Fitting a nanobody to a nickel transport protein

A phenylalanine juts from a strand of the Desulfobotulus nickel transport protein, and several side chains of our starting nanobody gather around its ring. Nearby strands, loops and a helical glutamine complete the site. All structures and binding effects here come from computation, not experiment.

The target sequence: MKFRKLLTVPLAIGFMSLPLTAMAHTPLFSCFDNADGTIYCEGGFSDGSTAAGVPVIVKNGKGEEIQRLVLSRTSDIEFEKPKGNYSVLFDGGEGHRIEIPGSQIFE

The starting nanobody: EVQLVESGGGLVQAGESLRLSCAASGSIFGISQVGWYRQPPGKQREGVAAISIFGKTKYAESVKGRFAISKANAKNTVYLQMNSLRPEDTAVYYCKVLLGATEYWGQGTQVTVSS

The two are predicted to dock like this:
């Protein structure tokens, strides 16, 4: 008589090799000097998530906090350019920080 | 390690155009700010144009309306289109990438504009 073989469906391991699971949550941060006494910065994450509400800390040349801001609902901020040396810290949390020296900000 | 190579420089007459290219060894232009800088003979290096991670552009006043920066992320390349060139545009042109807080610079390409 005909036997019914138990059909084992092989797991399609090849589909598990799809690269789409490797979306990084890398912080993105860009600043420009508006040349009107203000600095403009934008933030984001490489996975497309919003940076709205992420803290932005402005430090002087000694590393002291002189302003504490948050990115707007459109993930940007504008602030008065500090006198002297400064840096701008995007603080997305542990492992998600970028600190840009004022000297690297394009005018 | 990121490597940047500028190309497209050369000798041209005033009023002509050049397009500079900055090619990267990796797929980084979608996550980095890119700038073009130039060093005229006997002068300090100065900013020319920049494009943010999010595509916003900024230009030095001396080049506004003549130069255009663009990204081709699929080609790992950033361009500087330079139109209506003047003898004052003579310089070594450098590509800079700001990836996070780390700067990478190319070796530069010479642009010479004769009258």
């Amino acid at each position: 008589m005909k036997f019914r073989k138990l059909l084992t469906v092989p797991l399609a391991i090849g589909f598990m090799s799809l690269p789409l699971t490797a979306m990084a949550h890398t912080p993105l941060f860009s600043c420009f000097d508006n040349a009107d006494g203000t600095i403009y910065c934008e933030g984001g994450f490489s996975d497309g998530s919003t940076a709205a509400g992420v803290p932005v800390i402005v430090k002087n040349g000694k590393g002291e906090e002189i302003q504490r801001l948050v990115l707007s609902r459109t993930s940007d901020i504008e602030f008065e350019k500090p006198k002297g040396n400064y840096s701008v810290l995007f603080d997305g949390g542990e492992g998600h920080r970028i600190e840009i020296p004022g000297s690297q900000i394009f005018e | 390690e990121v490597q940047l190579v500028e190309s497209g420089g050369g000798l041209v007459q005033a009023g002509e155009s050049l397009r500079l290219s900055c090619a990267a060894s990796g797929s980084i232009f979608g996550i980095s700010q890119v700038g073009w800088y130039r060093q005229p003979p006997g002068k300090q290096r100065e900013g020319v144009a920049a494009i943010s991670i999010f595509g916003k552009t900024k230009y030095a006043e001396s080049v506004k309306g003549r130069f255009a920066i663009s990204k081709a992320n699929a080609k790992n390349t950033v361009y500087l289109q330079m139109n209506s060139l003047r003898p004052e545009d003579t310089a070594v042109y450098y590509c800079k990438v700001l990836l996070g807080a780390t700067e990478y610079w190319g070796q530069g390409t010479q642009v010479t504009v004769s009258s």

Numbering runs sequentially along each chain, with no antibody scheme. That phenylalanine is target F32. The nanobody's first two binding loops, CDR1 and CDR2, cover it and its neighbours, while CDR3 meets target Q104. Each trial mutates the parent, meaning the best nanobody so far, and is compared with it.

Trial 1 tries K58→R in CDR2 and A101→R in CDR3. The lysine lies against target F32, F106 and E107 and hydrogen-bonds to the D33 backbone, while the alanine's backbone bonds to target Q104. What do two arginines do?

Result: The design ranks far worse. R58 trades target D33 and E107 for a bond to N34, and R101 keeps the backbone bond. These modest shifts do not explain the loss.

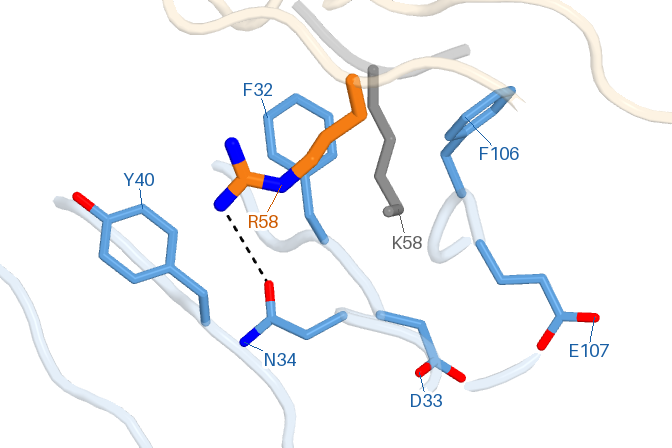
K58→R near target F32, N34 and F106, with the old side chain gray, the new one orange and target residues blue. The close-ups each come from a single predicted structure, whose polar contacts are dashed; some don't hold up in repeat predictions, and the text doesn't count them.

Trial 2 combines S52→N, I53→P and K56→N in CDR2 with G100→V in CDR3. Between them, the CDR2 residues touch target L28, F29, S30, F32 and Y40; the glycine grazes target I98 and I100. How does the set fare?

Result: A large predicted loss, with no reliable placement on the target. Proline may disrupt the backbone bond from I53 to target S30, though no mutation is isolated.

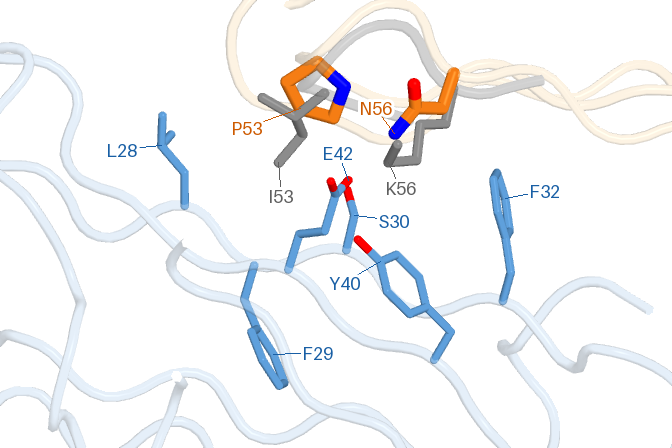
K56→N and I53→P, overlaid on the parent's pose near target L28, S30 and Y40.

In trial 3, what comes of A50→Y and A101→R? CDR2's A50 sits against target F32 and F106, and A101 bonds to target Q104.

Result: The pair ranks far below the parent and finds no convincing pose. Tyrosine may crowd the two target rings, but the arginine could contribute.

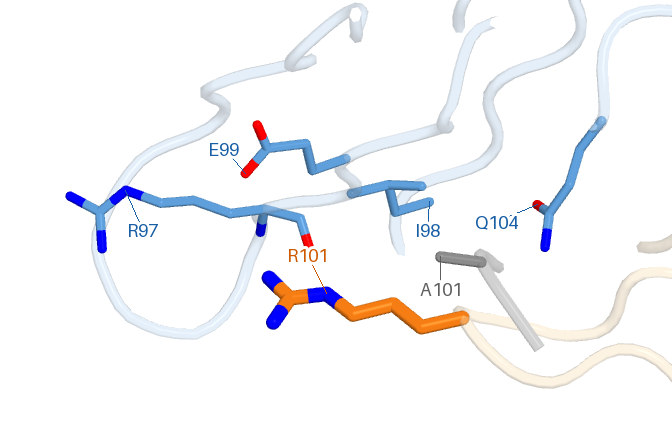
A101→R, overlaid on the parent's pose near target E99 and Q104.

Trial 4 makes only F54→P, in CDR2. The phenylalanine covers target L28, E42, G43 and G44. How does proline compare?

Result: Far worse in rank, with the binding mode unresolved. Glycines leave a strand's backbone open to a flat ring, and proline probably gives up that cover while constraining the loop.

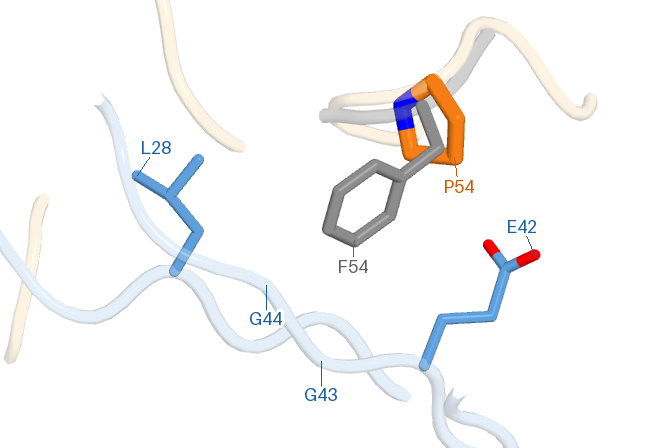
F54→P, overlaid on the parent's pose near target L28, E42, G43 and G44.

Trial 5 turns to CDR3 with L98→I and E103→P. Both original residues rest against target Q104. What happens when they change together?

Result: The design ranks worse. P103 still meets target Q104, but I98 hardly reaches it and A101 loses its bond to it. Either mutation may have shifted the loop.

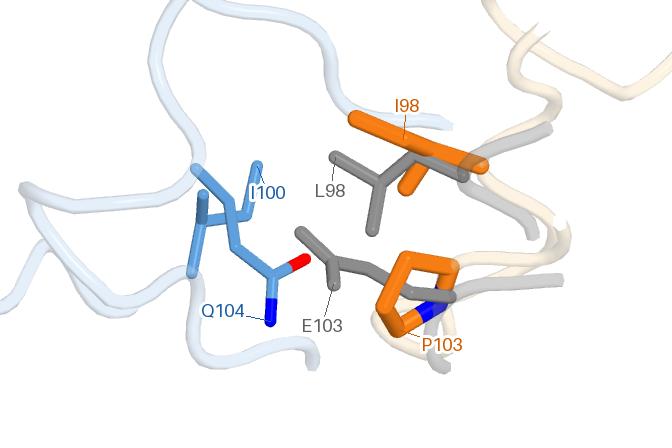
L98→I and E103→P beside target I100 and Q104.

Trial 6 introduces S52→H and A101→H, replacing residues that touch target F32 and Q104 respectively. How do histidines fit?

Result: The predicted loss is large, and the complex is too uncertain to read. A ring at position 52 may be too bulky beside target F32, although its effect cannot be separated.

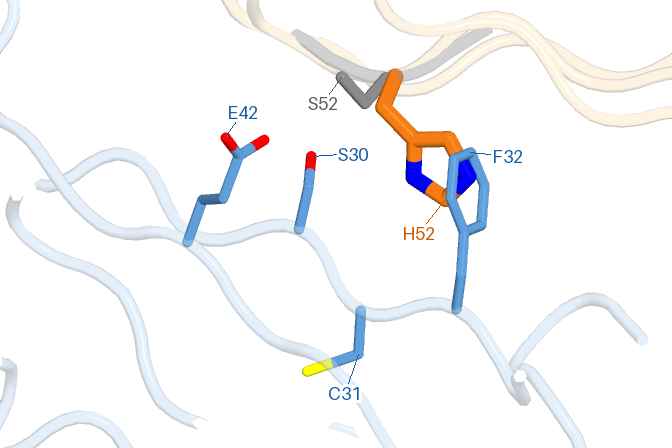
S52→H, overlaid on the parent's pose near target S30, F32 and E42.

Trial 7 brings S52→N, F54→Y, L98→V and E103→R. The first two positions meet target F32 and the patch around G43, and the others flank target Q104. What follows from changing both regions?

Result: This variant ranks far worse and has no dependable pose. The cause could lie in either loop.

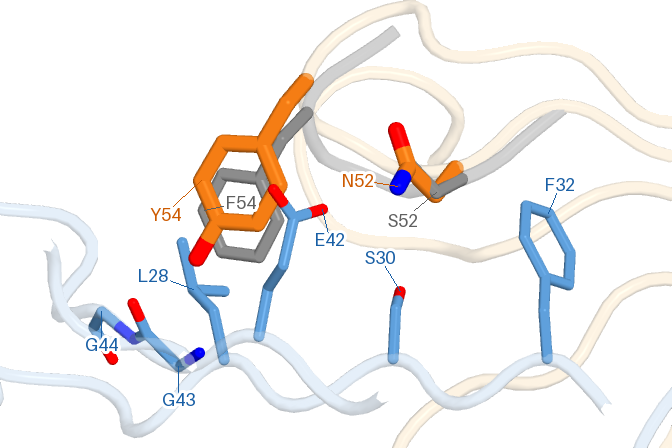
F54→Y and S52→N, overlaid on the parent's pose near target L28, F32 and E42.

Trial 8 tests L98→Q alone. The leucine leans on target Q104. How does a polar side chain do there?

Result: It ranks better, and Q98 joins the parent. The glutamine keeps the contact and adds a hydrogen bond to target Q104, suggesting that this amide prefers a polar partner. Elsewhere, binder Q33 bonds to the target C31 backbone and binder S52 to target E42, while bonds to target S30 are lost.

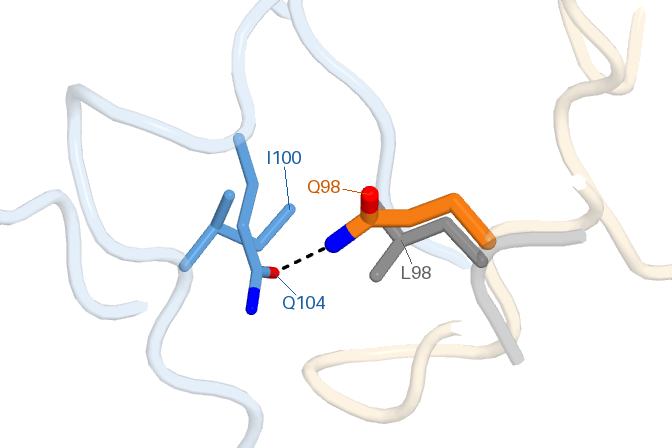
L98→Q beside target I100 and Q104.

Trial 9 makes G100→L, where the glycine only brushes target I98, I100 and Q104. What does adding a side chain do?

Result: It brings a large predicted loss. Binder L100 nestles against target I98, but binder Q98 loses its packing with target Q104, and A101 its bond. The loop may need glycine's flexibility or small size to hold those contacts.

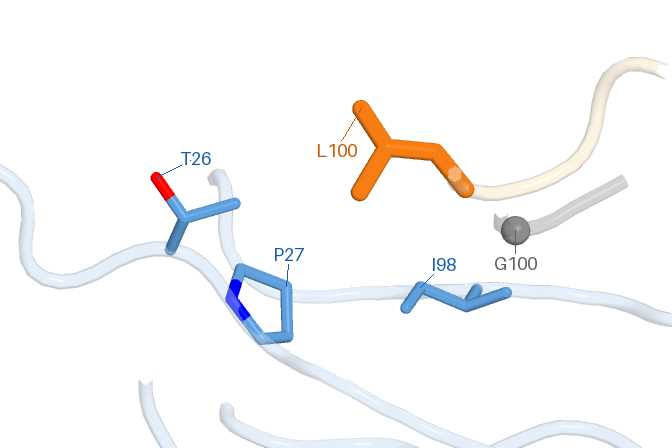
G100→L beside target T26, P27 and I98.

Trial 10 pairs F54→W with K58→R. In this parent, F54 contacts target L28, E42 and G43, and K58 contacts target F32, N34 and F106. How do larger residues of similar chemistry fare?

Result: Together they rank far worse. No trustworthy pose emerges, so contacts offer no explanation.

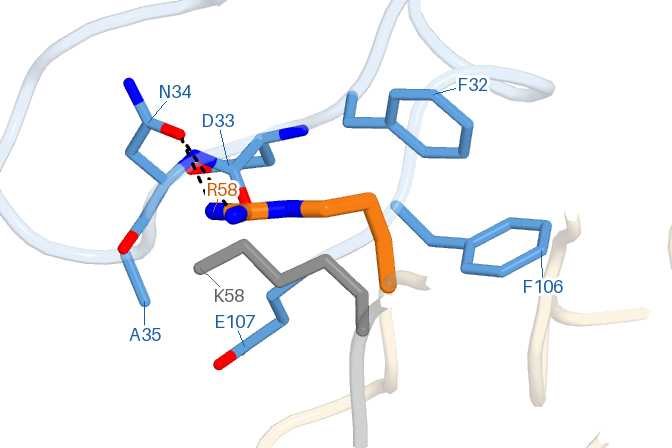
K58→R beside target F32, N34 and F106.

Trial 11 combines S52→N, F54→W, K56→R and A101→S. S52 and F54 both bond to target E42, K56 lies along target F32 and Y40, and A101 bonds to target Q104. Where does this combination land?

Result: A predicted gain, and all four mutations are carried forward. N52 and W54 keep the earlier packing, while S101 bonds to the target E99 backbone instead of Q104. R56 adds a hydrogen bond to target Y40 and a salt bridge to E42. Arginine's broad, positive tip plausibly suits that aromatic and acidic corner, but the credit belongs to the set.

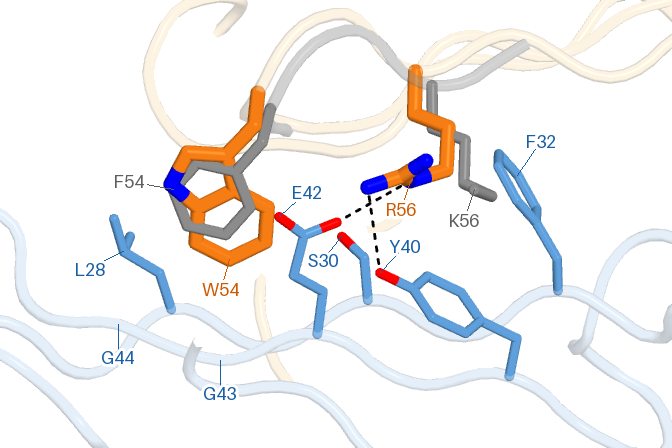
F54→W and K56→R beside target L28, F32, Y40 and E42.

Trial 12 applies I51→V, W54→F, R56→D and S101→K. CDR2's I51 skims target F32, W54 covers target L28, E42 and G43, R56 pairs with target E42, and S101 bonds to target E99. What is the effect?

Result: The design ranks far worse and cannot be placed reliably. Aspartate may repel target E42, though three other mutations cloud the reading.

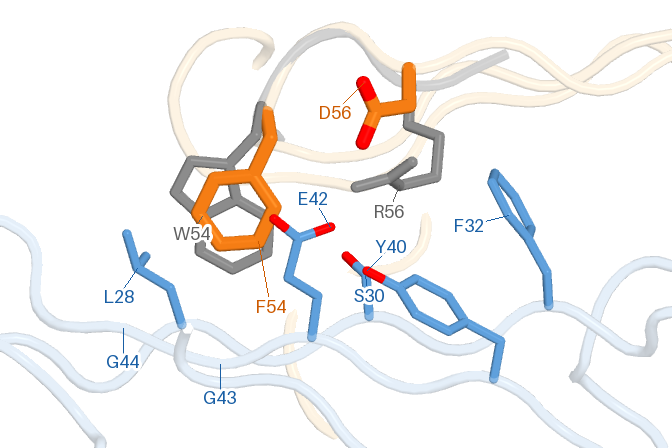
W54→F and R56→D, overlaid on the parent's pose near target L28, Y40 and E42.

What about I53→T with R56→I, in trial 13? I53 touches target L28, and R56 engages target F32, Y40 and E42.

Result: A large predicted loss, without a clear pose. Isoleucine cannot form the salt bridge, and threonine offers target L28 less nonpolar surface; either could matter.

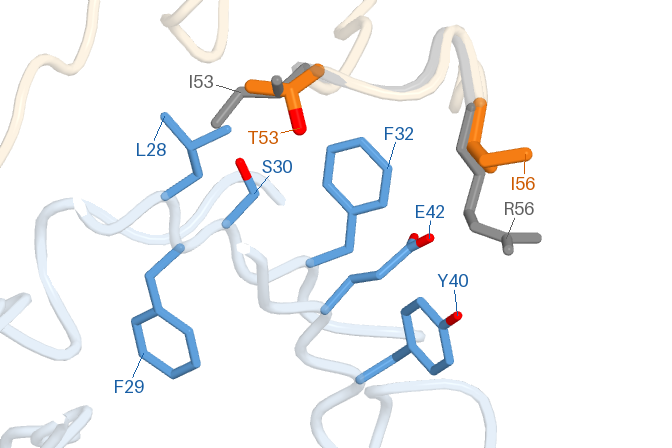
R56→I and I53→T, overlaid on the parent's pose near target L28, Y40 and E42.

Trial 14 makes K58→Y and S101→N. The old residues bond to the target backbone at D33 and E99 respectively, and K58 also meets target F32, N34 and F106. How do the replacements compare?

Result: They rank far below the parent, with uncertain geometry. Disturbing those backbone bonds is one possible cause.

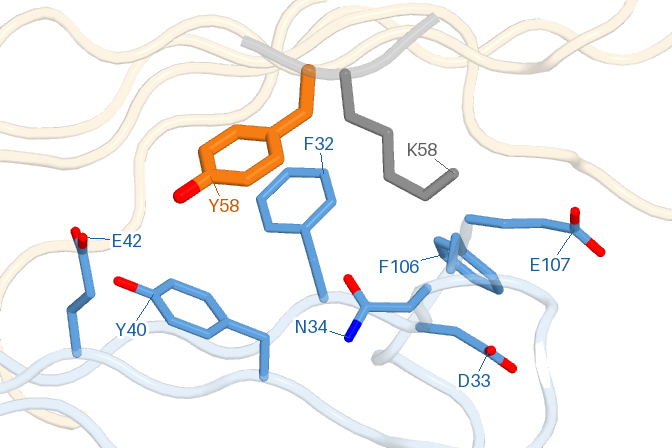
K58→Y beside target F32, D33 and F106.

Trial 15 takes A50→Y by itself. What does a ring do where alanine touches target F32 and F106?

Result: This mutation alone ranks far worse and leaves the pose in doubt. The space beside those rings probably accommodates a methyl group much more readily than a tyrosine.

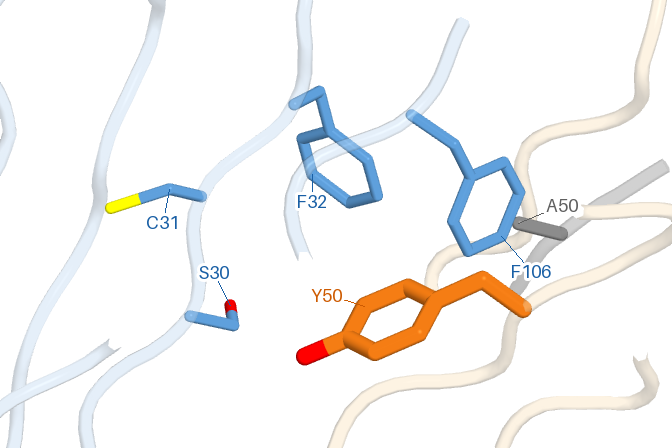
A50→Y beside target F32 and F106.

Trial 16 spans all three loops with Q33→L, I53→L, T57→S and E103→D. CDR1's Q33 touches target S30 and F32 and bonds to the C31 backbone. The others meet target L28, F32 (faintly) and Q104, respectively. How does the variant rank?

Result: Far worse, and no credible complex is predicted. Leucine cannot make glutamine's side-chain bond, which is one suspect among several.

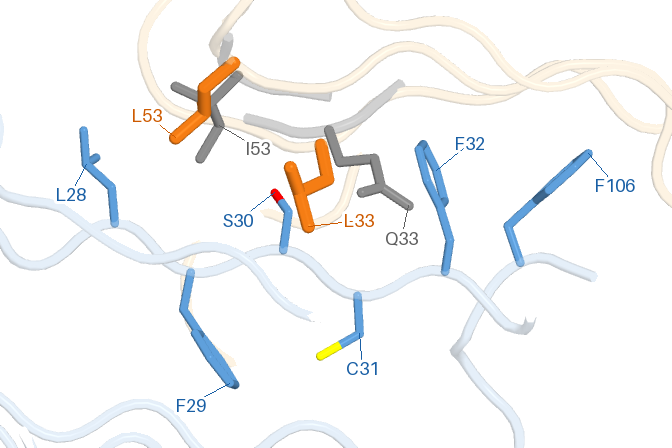
Q33→L and I53→L, overlaid on the parent's pose near target L28, C31 and F32.

Trial 17 isolates R56→W. Arginine lies against target F32 and Y40 and pairs with E42. What does an aromatic residue offer here?

Result: The predicted loss is large, with no well-defined pose. Position 56 seems to favor a flexible, positive side chain over a bulky neutral ring.

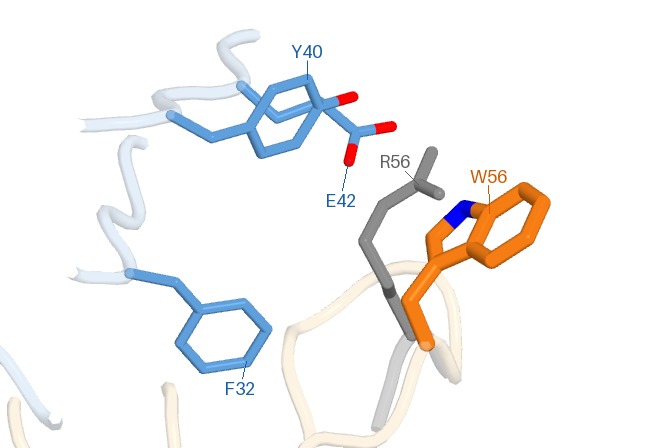
R56→W, overlaid on the parent's pose near target F32, Y40 and E42.

Trial 18 uses S101→K and E103→K, at residues touching the target E99 backbone and Q104. How does a more positive CDR3 fare?

Result: It ranks far worse, and its placement is unclear. Lost contacts or repulsion from nearby target R97 might be responsible.

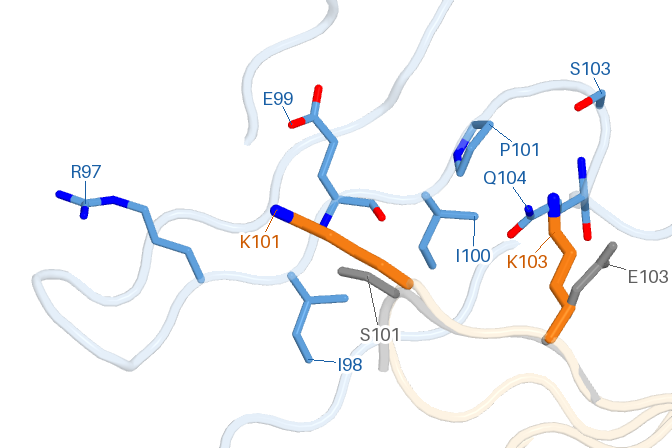
S101→K and E103→K, overlaid on the parent's pose near target R97, E99 and Q104.

Trial 19 joins F29→D in CDR1 with K58→R. The nanobody's F29 has no consistent target contact, while K58 meets target F32, N34, F106 and the D33 backbone. What does this pairing do?

Result: The design ranks better, and both mutations are kept. R58 retains target F32 and F106 and bonds to N34 instead of D33. D29 makes no lasting contact, but binder S32 takes over from I31 against target L28 and bonds to the target F29 backbone. Binder N52 adds a bond to target S30. CDR1 may have resettled, though neither mutation is tested alone.

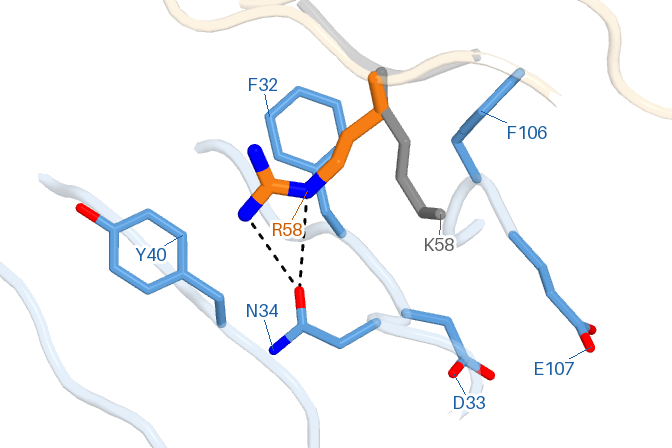
K58→R beside target F32, D33, N34 and F106.

Trial 19 gives the best design overall: EVQLVESGGGLVQAGESLRLSCAASGSIDGISQVGWYRQPPGKQREGVAAINIWGRTRYAESVKGRFAISKANAKNTVYLQMNSLRPEDTAVYYCKVQLGSTEYWGQGTQVTVSS

It carries F29→D, S52→N, F54→W, K56→R, K58→R, L98→Q and A101→S. It ranks far better than the start, and its interface is predicted with confidence.

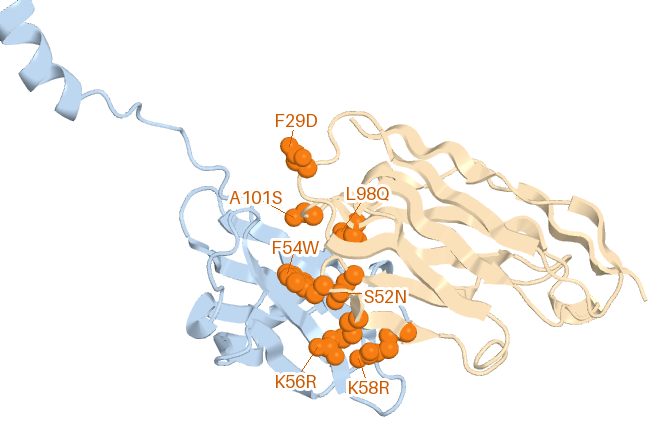
The final complex, with the target pale blue, the nanobody pale orange and side chains that differ from the start as orange spheres.

The predictions favor a binder that surrounds target F32 and satisfies the polar groups nearby. In the best design, small A50 and framework Y37 meet target F106, while the amides of Q33 and N52 bond to the strand carrying target F32. Positive R56 reaches target Y40 and E42, and R58 reaches target N34. Nonpolar I53 covers target L28, and an aromatic ring at 54 lies over the target glycines. In CDR3, the clearest preference is glutamine at 98 facing target Q104, accompanied by K96, E103, glycine at 100 and a small residue at 101.

The predictions disfavor tyrosine at binder position 50, proline at 54, leucine at 100 and loss of the positive charge at 56. They also favor judging mutations in context: S52→N, F54→W and K58→R each appear in large predicted losses, yet all three belong to the top-ranked design.